# Varying a minibinder against elongation factor Ts

The target was elongation factor Ts from *Methylacidiphilum infernorum*.

Target sequence: MANSLSVHLVKELREKTGAAIMDCKKALEVSKGDIDEAEKWLRQQGIAKAKKKSERLTPEGVIASYIHAGDKIGVLVEVNCETDFVARTPTFKELAKEVAIQIAAASPRFLSKEDIPKEVLDEERQKIIESLKGQNKEDLDKVVQEKLEKFIVDSCLLEQPFVKDQSITVRDLICQRIAQIGENIVVRRFVRFQLGEEIEN

Starting binder sequence: HITIEDYFIAVFISGEEEIVQEGIDVAIRVLENAPEKPEIFESLLAYLRRLRRQHERGEPLDDETFERLSTRISLLLDDYGPALEGTFQAVIQ

Computed backbone of the complex, before any changes:
Amino acid sequence: MANSLSVHLVKELREKTGAAIMDCKKALEVSKGDIDEAEKWLRQQGIAKAKKKSERLTPEGVIASYIHAGDKIGVLVEVNCETDFVARTPTFKELAKEVAIQIAAASPRFLSKEDIPKEVLDEERQKIIESLKGQNKEDLDKVVQEKLEKFIVDSCLLEQPFVKDQSITVRDLICQRIAQIGENIVVRRFVRFQLGEEIEN
Amino acid sequence: HITIEDYFIAVFISGEEEIVQEGIDVAIRVLENAPEKPEIFESLLAYLRRLRRQHERGEPLDDETFERLSTRISLLLDDYGPALEGTFQAVIQ
Repeated sequence: MANSLSVHLVKELREKTGAAIMDCKKALEVSKGDIDEAEKWLRQQGIAKAKKKSERLTPEGVIASYIHAGDKIGVLVEVNCETDFVARTPTFKELAKEVAIQIAAASPRFLSKEDIPKEVLDEERQKIIESLKGQNKEDLDKVVQEKLEKFIVDSCLLEQPFVKDQSITVRDLICQRIAQIGENIVVRRFVRFQLGEEIEN
Repeated sequence: HITIEDYFIAVFISGEEEIVQEGIDVAIRVLENAPEKPEIFESLLAYLRRLRRQHERGEPLDDETFERLSTRISLLLDDYGPALEGTFQAVIQ
């Protein structure tokens, strides 16, 4: 099987997917040169690779910043990776900048669904229930759950639709980059300032 | 008339460690002779030189190392390939 693949096929698959050369080679070998099947295989393997790497320590990374035009919204975000080499790549730095822009645009309150305090979820659930009083709906519990899910998606960075490509979430974007870069990547923390906002205590 | 990207794709498709080691030497020379040297080039050079020393000691590259090398070369090509093309052509003459 070793070396019957053409440089042109690997190059084409790399252009379509951004995957590393050896990953493209493996995908084309498994898919017997079918570009569309190789792309599907890479997508599935990207999810598996990201899951496998998700527990690796990430002692390196960058602090990315973004000040929105008009100077009234500012973001700092810490994005971690495994090695200093990756931290210095334009590919990784661009990911960190894209996350900063996402935070500025979509104003998440939390990193992920698991980071939402129980009392915040309880308050939002009660707010939704109050908003539905007097409505004659057989499946009120389902409507409450749907509205609560929307709150989660809007409030959690990783669950938000990515502003530059709404067909994927920020979580999906990070998983794609983990697969491309071959290292675990974690958004550790962020702050967003908006001029004049109330300070919560 | 082979581009830097085509060259390294051919290197990794080969699956031959001696061809990959020649590719490491080419990458080192390209990075050493680049007209502009972003900070990442020093980190990549250190990595490539380490792999070359490993080979000189008779230690073969394992599969994880081949994959990591491929990933780092792929990132180099994506981020700097066009800028390195002229240097690459001079190196392989």

Every structure and change in binding described here was computed rather than measured.

## Step 1: p.Glu67Trp and p.Leu75Gln

The starting design served as the first reference, and both mutations fell in its helix 4. Glu67 had formed salt bridges with target Lys26 and Lys49, near the like-charged Asp23, while Leu75 had rested against target Thr91.

The result was a slight predicted loss, so the reference stayed. Trp67 lay against target Met22, Asp23 and Lys26, and Gln75 made only glancing contacts. The new packing probably did not repay the loss of two salt bridges and a nonpolar contact.

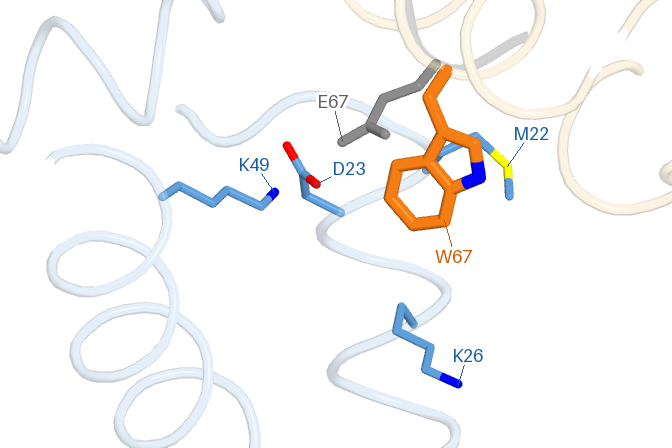
The site of p.Glu67Trp, with the old side chain in gray, the new one in orange, and target Met22, Asp23, Lys26 and Lys49 in blue. Only one of the repeated predictions is pictured each time, with dashes for its possible hydrogen bonds; the text goes by what most predictions agree on, which may be fewer bonds.

## Step 2: p.Ile9Trp and p.Ala10Val

In binder helix 1, Ile9 had nestled among target Val7, Val10, Lys11 and Ile21, while Ala10 had only grazed target Val7.

This variant was expected to be a far weaker binder and was set aside. It could not be placed on the target with confidence, leaving no contacts to interpret. Tryptophan may have been too bulky for the space isoleucine filled, although the valine could also have contributed.

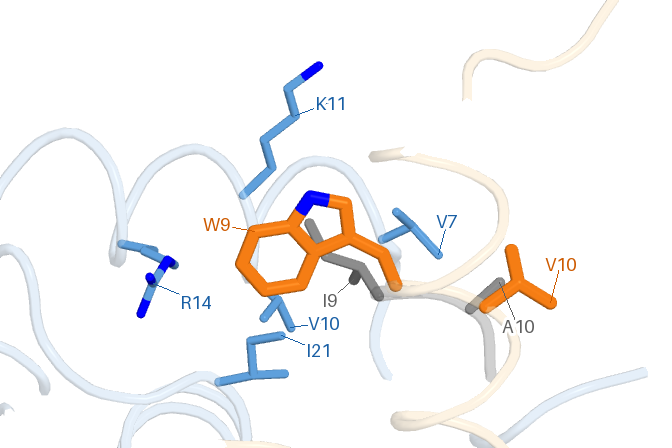
Mutations p.Ile9Trp and p.Ala10Val with target Val7, Val10, Lys11, Arg14 and Ile21.

## Step 3: p.Ala10Glu, p.Ile13Glu, p.Leu44Met and p.Arg72His

Binder Ala10 had brushed target Val7, and Ile13 had touched target Val7 and Val10 while hydrogen bonding through its backbone to Lys25. Binder Leu44 (helix 3) and Arg72 (helix 4) had both met target Phe85.

A predicted loss followed, and the reference held. Glu10 reached target Ala2, and Glu13 hydrogen bonded to target Ser6 but left the valines. Met44 and His72 stayed on target Phe85, with the histidine also bonding to Glu183. Placing two charges beside a nonpolar patch was a plausible cost, as were lost contacts with target Pro90 and Thr91.

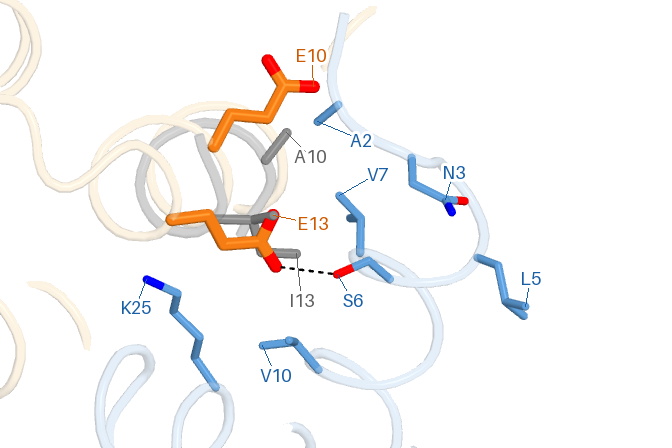
Mutations p.Ile13Glu and p.Ala10Glu with target Ala2, Ser6, Val7, Val10 and Lys25.

## Step 4: p.Asp6Thr and p.Glu16Val

Asp6, in binder helix 1, had touched target Val7 and formed a salt bridge with Lys11. Glu16, in a binder loop, had made no lasting contact.

Predicted binding was essentially unchanged, and neither mutation was kept. Thr6 still touched target Val7 but lacked the salt bridge, while Val16 stayed clear of the target. Either that bridge was worth little, or new contacts with target Met1 offset its loss.

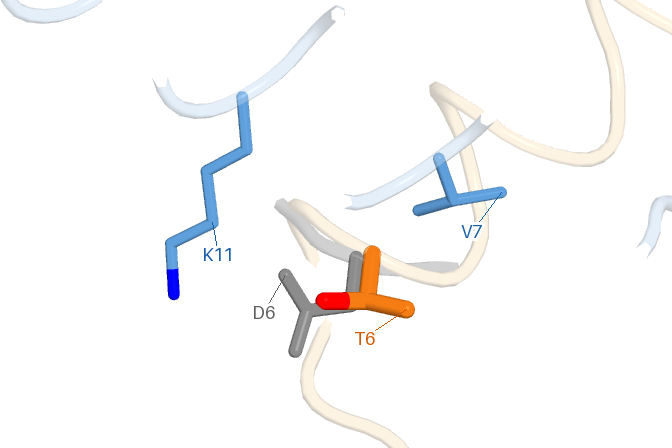
Mutation p.Asp6Thr beside target Val7 and Lys11.

## Step 5: p.Phe12Leu and p.Ile13Leu

In helix 1, Phe12 had covered target Ile21 and Met22, and Ile13 had met target Val7, Val10 and Lys25.

The pair brought a slight predicted loss and was dropped. Leu12 reached only target Ile21. Leu13 lay against target Ser6, Val7, Val10 and Lys25 without the backbone hydrogen bond. Both positions remained hydrophobic, so small differences in reach and shape probably mattered.

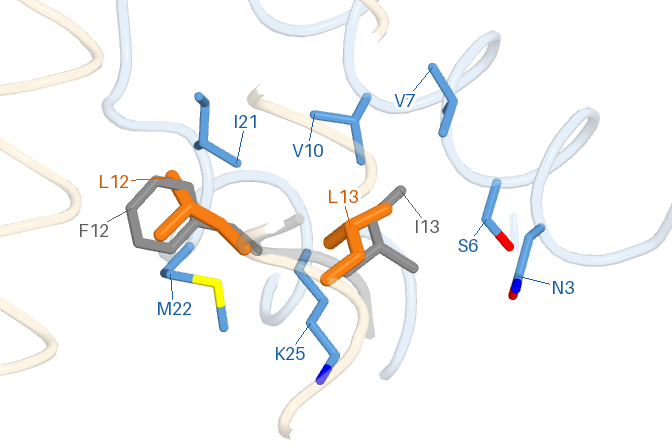
Mutations p.Ile13Leu and p.Phe12Leu with target Val7, Val10, Ile21, Met22 and Lys25.

## Step 6: p.Ile13Phe and p.Phe66Ile

Ile13 had sat on target Val7 and Val10, while Phe66, in binder helix 4, had only skimmed target Met22.

A weaker binder was predicted, leaving the reference in place. Phe13 spread over target Met1, Ala2, Ser6, Val10 and Lys25, and Ile66 remained peripheral. Elsewhere, Ile9 lost target Lys11, and Glu39 lost its salt bridge to target Arg88. The larger ring may have shifted the binder, showing why wider contact need not mean a better fit.

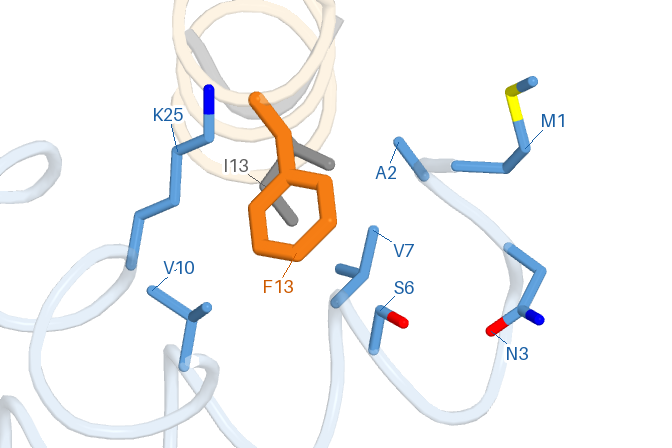
Mutation p.Ile13Phe among target Met1, Ala2, Ser6, Val10 and Lys25.

## Step 7: p.Ser14Tyr, p.Thr71Leu, p.Leu75Tyr and p.Tyr80Val

Binder Ser14, in helix 1, had no regular partner. Along helix 4, Thr71, Leu75 and Tyr80 had touched target Ile181, Thr91 and Pro90, respectively.

Together the mutations gave a predicted loss and were not retained. Leu71 added target Ala20, and Tyr75 hydrogen bonded to the target backbone at Gln180 and Ile181. However, Val80 fell out of contact, and Asp79 lost its bond to target Thr91. Loosening this end of helix 4 probably outweighed the additions.

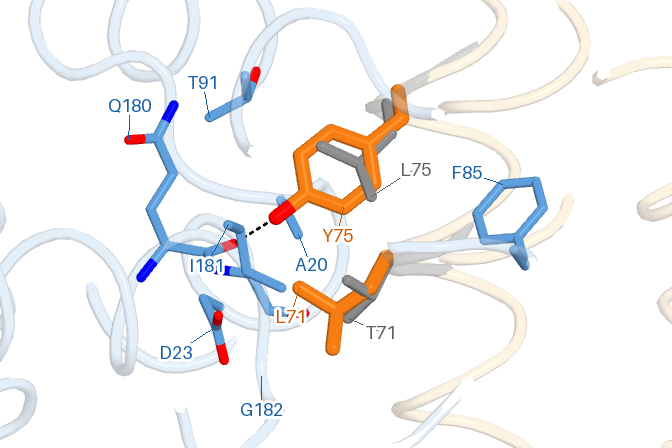
Mutations p.Leu75Tyr and p.Thr71Leu with target Ala20, Thr91, Gln180 and Ile181.

## Step 8: p.Leu44Met and p.Asp78Asn

Leu44 had leaned on target Phe85, and Asp78, in helix 4, had formed a salt bridge with target Arg14.

This variant was expected to be a stronger binder and became the reference. Met44 stayed on target Phe85, while Asn78 hydrogen bonded to target Arg14 and the backbone of Gly18. Unlike a carboxylate, an amide can donate as well as accept hydrogen bonds, which may have suited this site. The flexible methionine could also have helped, and the two effects were not separated.

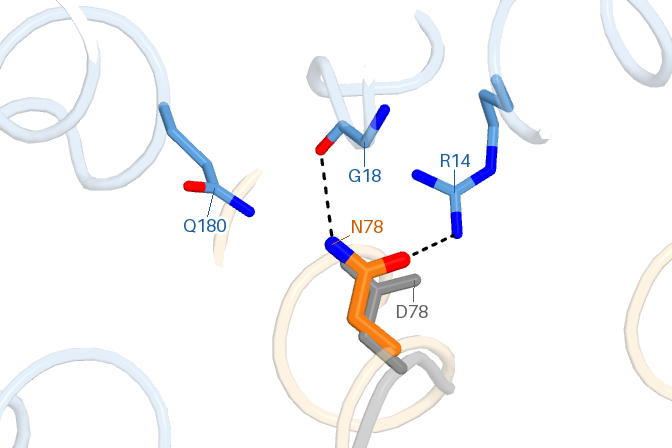
Mutation p.Asp78Asn with target Arg14, Gly18 and Gln180.

## Step 9: p.Arg72Leu and p.Leu75Phe

In the new reference, Arg72 had lain against target Phe85, and Leu75 against target Thr91 and Ile181.

The predicted loss was large, and both mutations were discarded. Leu72 kept target Phe85, and Phe75 added target Thr89, but Asp79 lost its bond to the backbone of target Thr91. Salt bridges were both gained and lost nearby. Crowding by the ring was possible, though the contacts did not explain so large a loss.

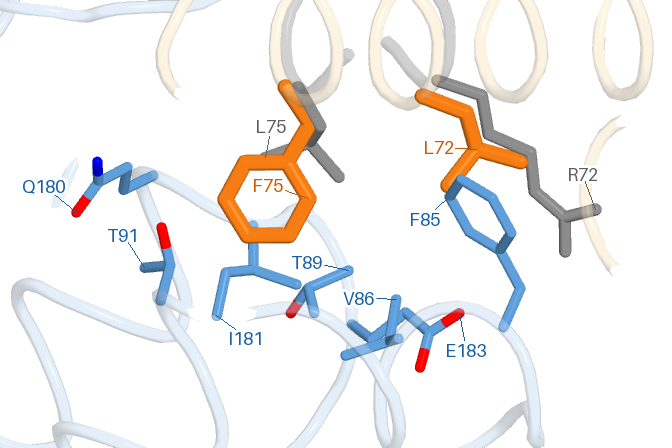
Mutations p.Leu75Phe and p.Arg72Leu with target Phe85, Thr89, Thr91 and Ile181.

## Step 10: p.Asp6Glu, p.Ile40Ala, p.Glu42Asp and p.Arg72His

Asp6 had paired with target Lys11. In helix 3, Ile40 had touched target Phe85 and Arg88, while binder Glu42 had no stable partner. Arg72 had rested on target Phe85.

A large predicted gain made this the reference, with all four mutations carried forward. Glu6 kept the salt bridge and reached target Val7, Ala40 retained both partners, and Asp42 grazed target Arg88. His72 added a hydrogen bond to target Glu183, and binder Ser43 gained one to target Asp84. The smaller alanine may have let helix 3 settle closer, but no mutation could be credited alone.

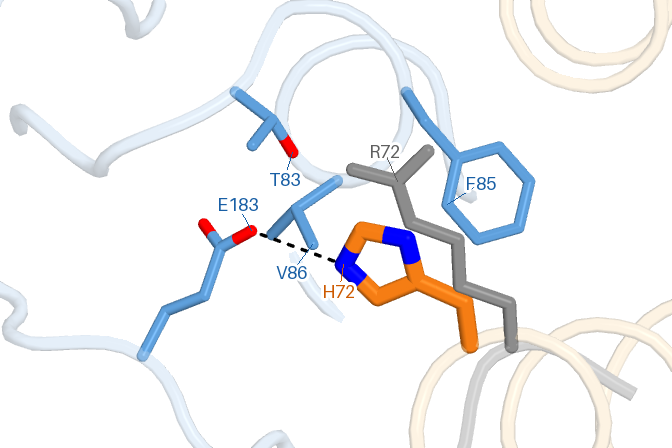
Mutation p.Arg72His with target Thr83, Phe85, Val86 and Glu183.

## Step 11: p.Phe8Gly, p.Ser43Met, p.Glu67Asp and p.Asp79Tyr

Binder Phe8 and Glu67 had lightly touched target Ile21 and Lys49, respectively. Ser43 had hydrogen bonded to target Asp84 and Arg88, and Asp79 to both the side chain and backbone of target Thr91.

The combination was expected to bind far more weakly and was rejected. Met43 lay against target Asp84, Phe85 and Arg88 without either hydrogen bond, and Tyr79 lost the backbone bond. These polar losses probably hurt, and glycine may also have destabilized helix 1.

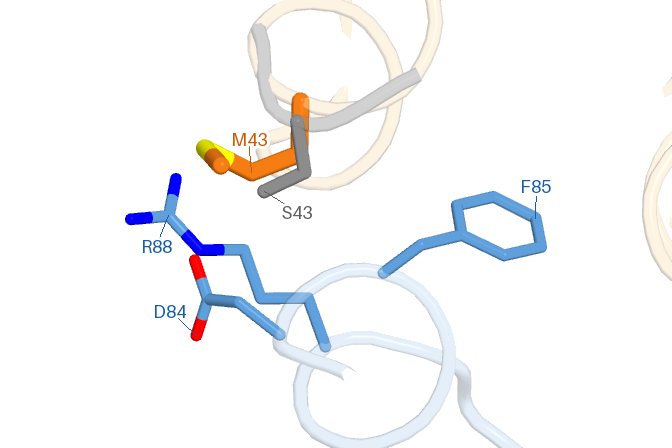
Mutation p.Ser43Met beside target Asp84, Phe85 and Arg88.

## Step 12: p.Ala40Pro and p.Asp42Trp

In helix 3, Ala40 had contacted target Phe85 and Arg88, and Asp42 had just reached the latter.

The reference stayed, as this step gave a predicted loss. Pro40 added target Thr89, while Trp42 found no consistent partner. Ser43 lost its bond to target Arg88, and Asp79 its bond to the backbone of target Thr91. Proline constrains the backbone and may have disturbed how the helices sat.

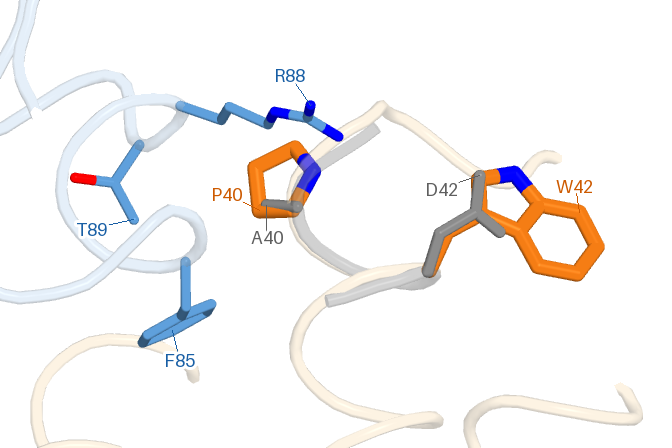
Mutations p.Ala40Pro and p.Asp42Trp with target Phe85, Arg88 and Thr89.

## Step 13: p.Phe12Tyr, p.Met44Phe, p.Leu77Asp and p.Asn78Tyr

Phe12 had touched target Ile21, and Met44 target Phe85. In helix 4, Leu77 had skimmed target Arg14 and Ile21, while Asn78 had bonded to target Arg14 and Gly18.

A large predicted loss ruled this variant out. Phe44 kept its partner and Asp77 formed a salt bridge with target Arg14, but Tyr12 and Tyr78 made only faint contacts. Likely costs included losing the asparagine's hydrogen bonds and replacing a leucine that may have supported the binder's fold.

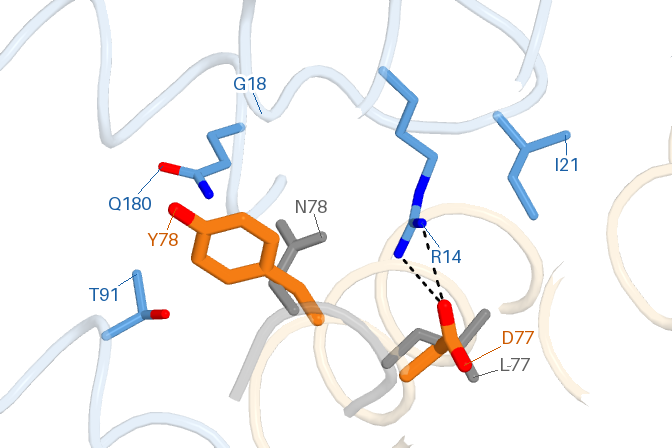
Mutations p.Asn78Tyr and p.Leu77Asp with target Arg14, Gly18, Ile21, Thr91 and Gln180.

## Step 14: p.His72Trp

Binder His72 had rested on target Phe85 and hydrogen bonded to Glu183.

There was no appreciable predicted gain or loss, so histidine was retained. Trp72 lay against target Thr83 and Phe85 without the hydrogen bond. This suggested that the bond was dispensable and that either ring suited the site, although a new salt bridge from Arg68 to target Glu183 may have compensated.

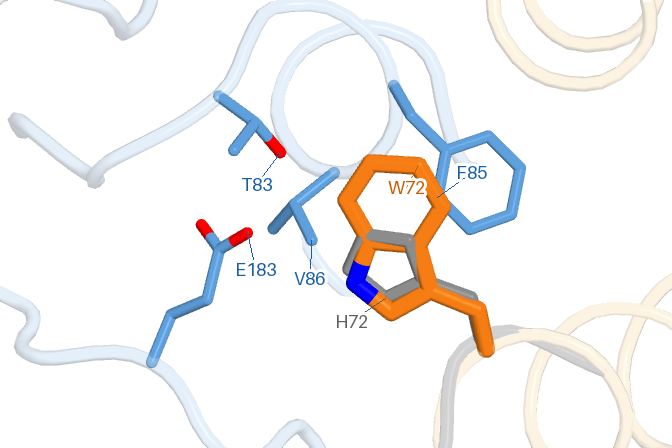
Mutation p.His72Trp with target Thr83, Phe85, Val86 and Glu183.

## Step 15: p.Ile13Ala

In this reference, binder Ile13 had touched target Ser6, Val7 and Lys25.

Predicted binding held about level, and the reference was unchanged. Ala13 kept only target Lys25, while binder Glu5 and Val11 picked up contacts. The isoleucine side chain apparently contributed little here. The earlier losses involving this position may therefore have reflected ill-fitting replacements or their companion mutations.

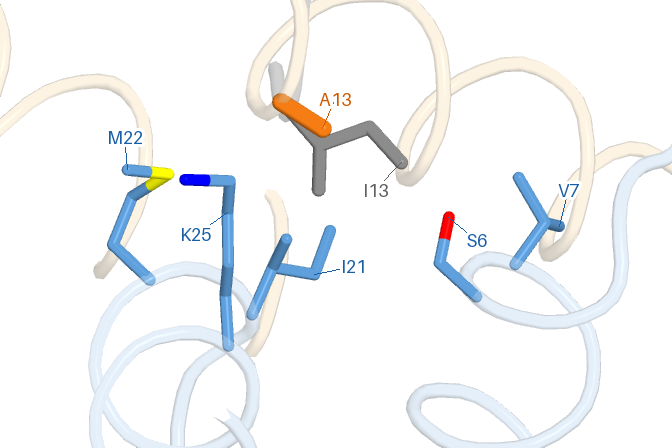
Mutation p.Ile13Ala near target Ser6, Val7 and Lys25.

## Step 16: p.Ser43Asp, p.His72Arg, p.Ser74Asp and p.Leu75Ile

Ser43 had bonded to target Asp84 and Arg88, and His72 to target Glu183. In helix 4, Ser74 had met target Arg14, Ala20 and Ile21, and Leu75 had touched target Thr89, Thr91 and Ile181.

A far weaker binder was expected, and nothing was carried forward. Asp43 and Asp74 formed salt bridges with target Arg88 and Arg14, respectively, but Asp43 also sat near target Asp84. Arg72 lacked the histidine's hydrogen bond, and Ile75 traded target Thr91 for Phe85. Repulsion and the cost of stripping water from carboxylates may have outweighed the new bridges.

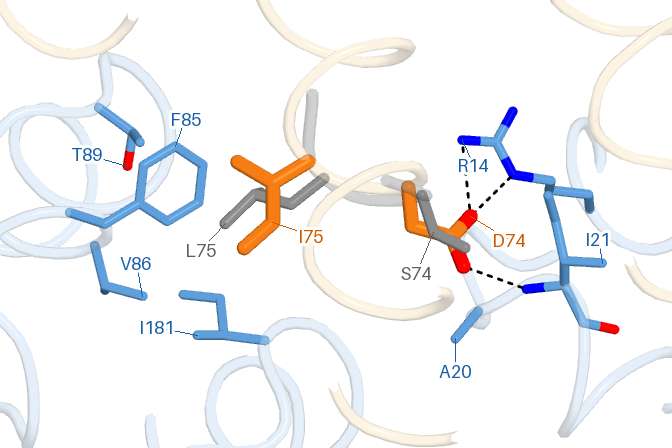
Mutations p.Leu75Ile and p.Ser74Asp with target Arg14, Ala20, Ile21, Phe85, Thr89 and Ile181.

## Step 17: p.Glu5Trp and p.Arg68His

Glu5, in helix 1, had formed a salt bridge with target Arg14. Arg68, in helix 4, had formed one with target Glu82, near the like-charged Arg56.

The outcome was a predicted loss, so the reference stood. Trp5 lay on target Arg14 and Ile21, and His68 hardly reached target Glu183. Both salt bridges disappeared, and binder Ile9, Ser74 and Asn78 each lost an interaction with target Arg14. Disturbing that network was a likely cost.

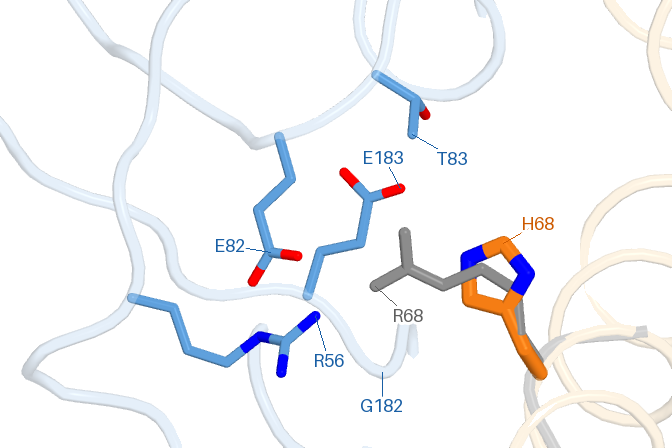
Mutation p.Arg68His with target Arg56, Glu82 and Glu183.

## Step 18: p.Thr71Asn

Thr71, in binder helix 4, had rested against target Ala20.

A slight predicted gain made this variant the reference. Asn71 only brushed target Ala20, Ile181 and Gly182, while binder Leu75 gained contact with target Val86. The benefit may have been indirect, through better seating of the leucine one helical turn away.

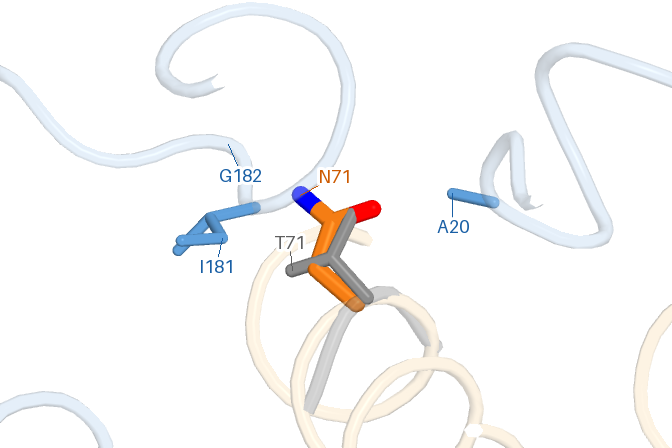
Mutation p.Thr71Asn with target Ala20, Ile181 and Gly182.

## The resulting design

The best design overall came from step 18 and was expected to be a far stronger binder than the start, with a confidently modelled interface. It carried p.Asp6Glu, p.Ile40Ala, p.Glu42Asp, p.Leu44Met, p.Thr71Asn, p.Arg72His and p.Asp78Asn.

Final sequence: HITIEEYFIAVFISGEEEIVQEGIDVAIRVLENAPEKPEAFDSMLAYLRRLRRQHERGEPLDDETFERLSNHISLLLNDYGPALEGTFQAVIQ

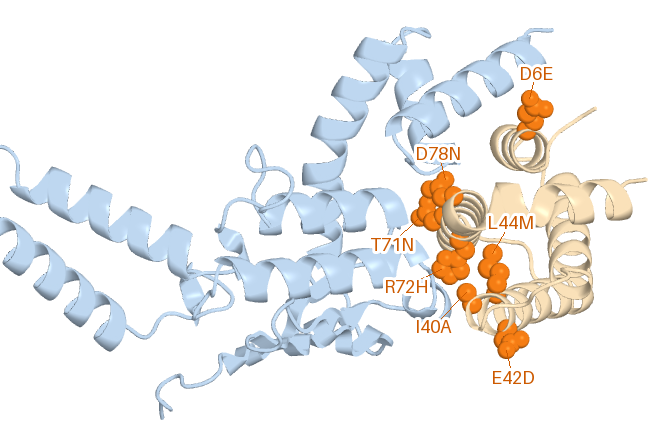
The whole final complex, with the target in pale blue, the binder in pale orange and side chains that differ from the start as orange spheres.

## What this target wants from a binder

Most mutations came in groups, so these preferences remained inferences. In binder helix 1, the predictions favored a medium-sized hydrophobic residue, Ile9, against target Val7, Val10 and Ile21, with acidic Glu5 and Glu6 facing target Arg14 and Lys11. That arginine also engaged the neutral, polar Ser74 and Asn78 of binder helix 4.

Around target Phe85, they favored a small Ala40, a flexible Met44, a histidine or tryptophan ring at binder position 72 and leucine at 75. Hydrogen bonds flanked this patch, from Ser43 to target Asp84 and Arg88 and from Asp79 to target Thr91. Binder Arg68 supplied a positive charge for target Glu82 and Glu183.

The predictions disfavored variants with aromatic bulk at binder positions 5, 9, 75, 78 or 79, proline at 40, glycine at 8, or aspartate at 43, 74 or 77. Added contacts and salt bridges often accompanied predicted losses, whereas the gains came with modest changes that largely preserved the existing fit.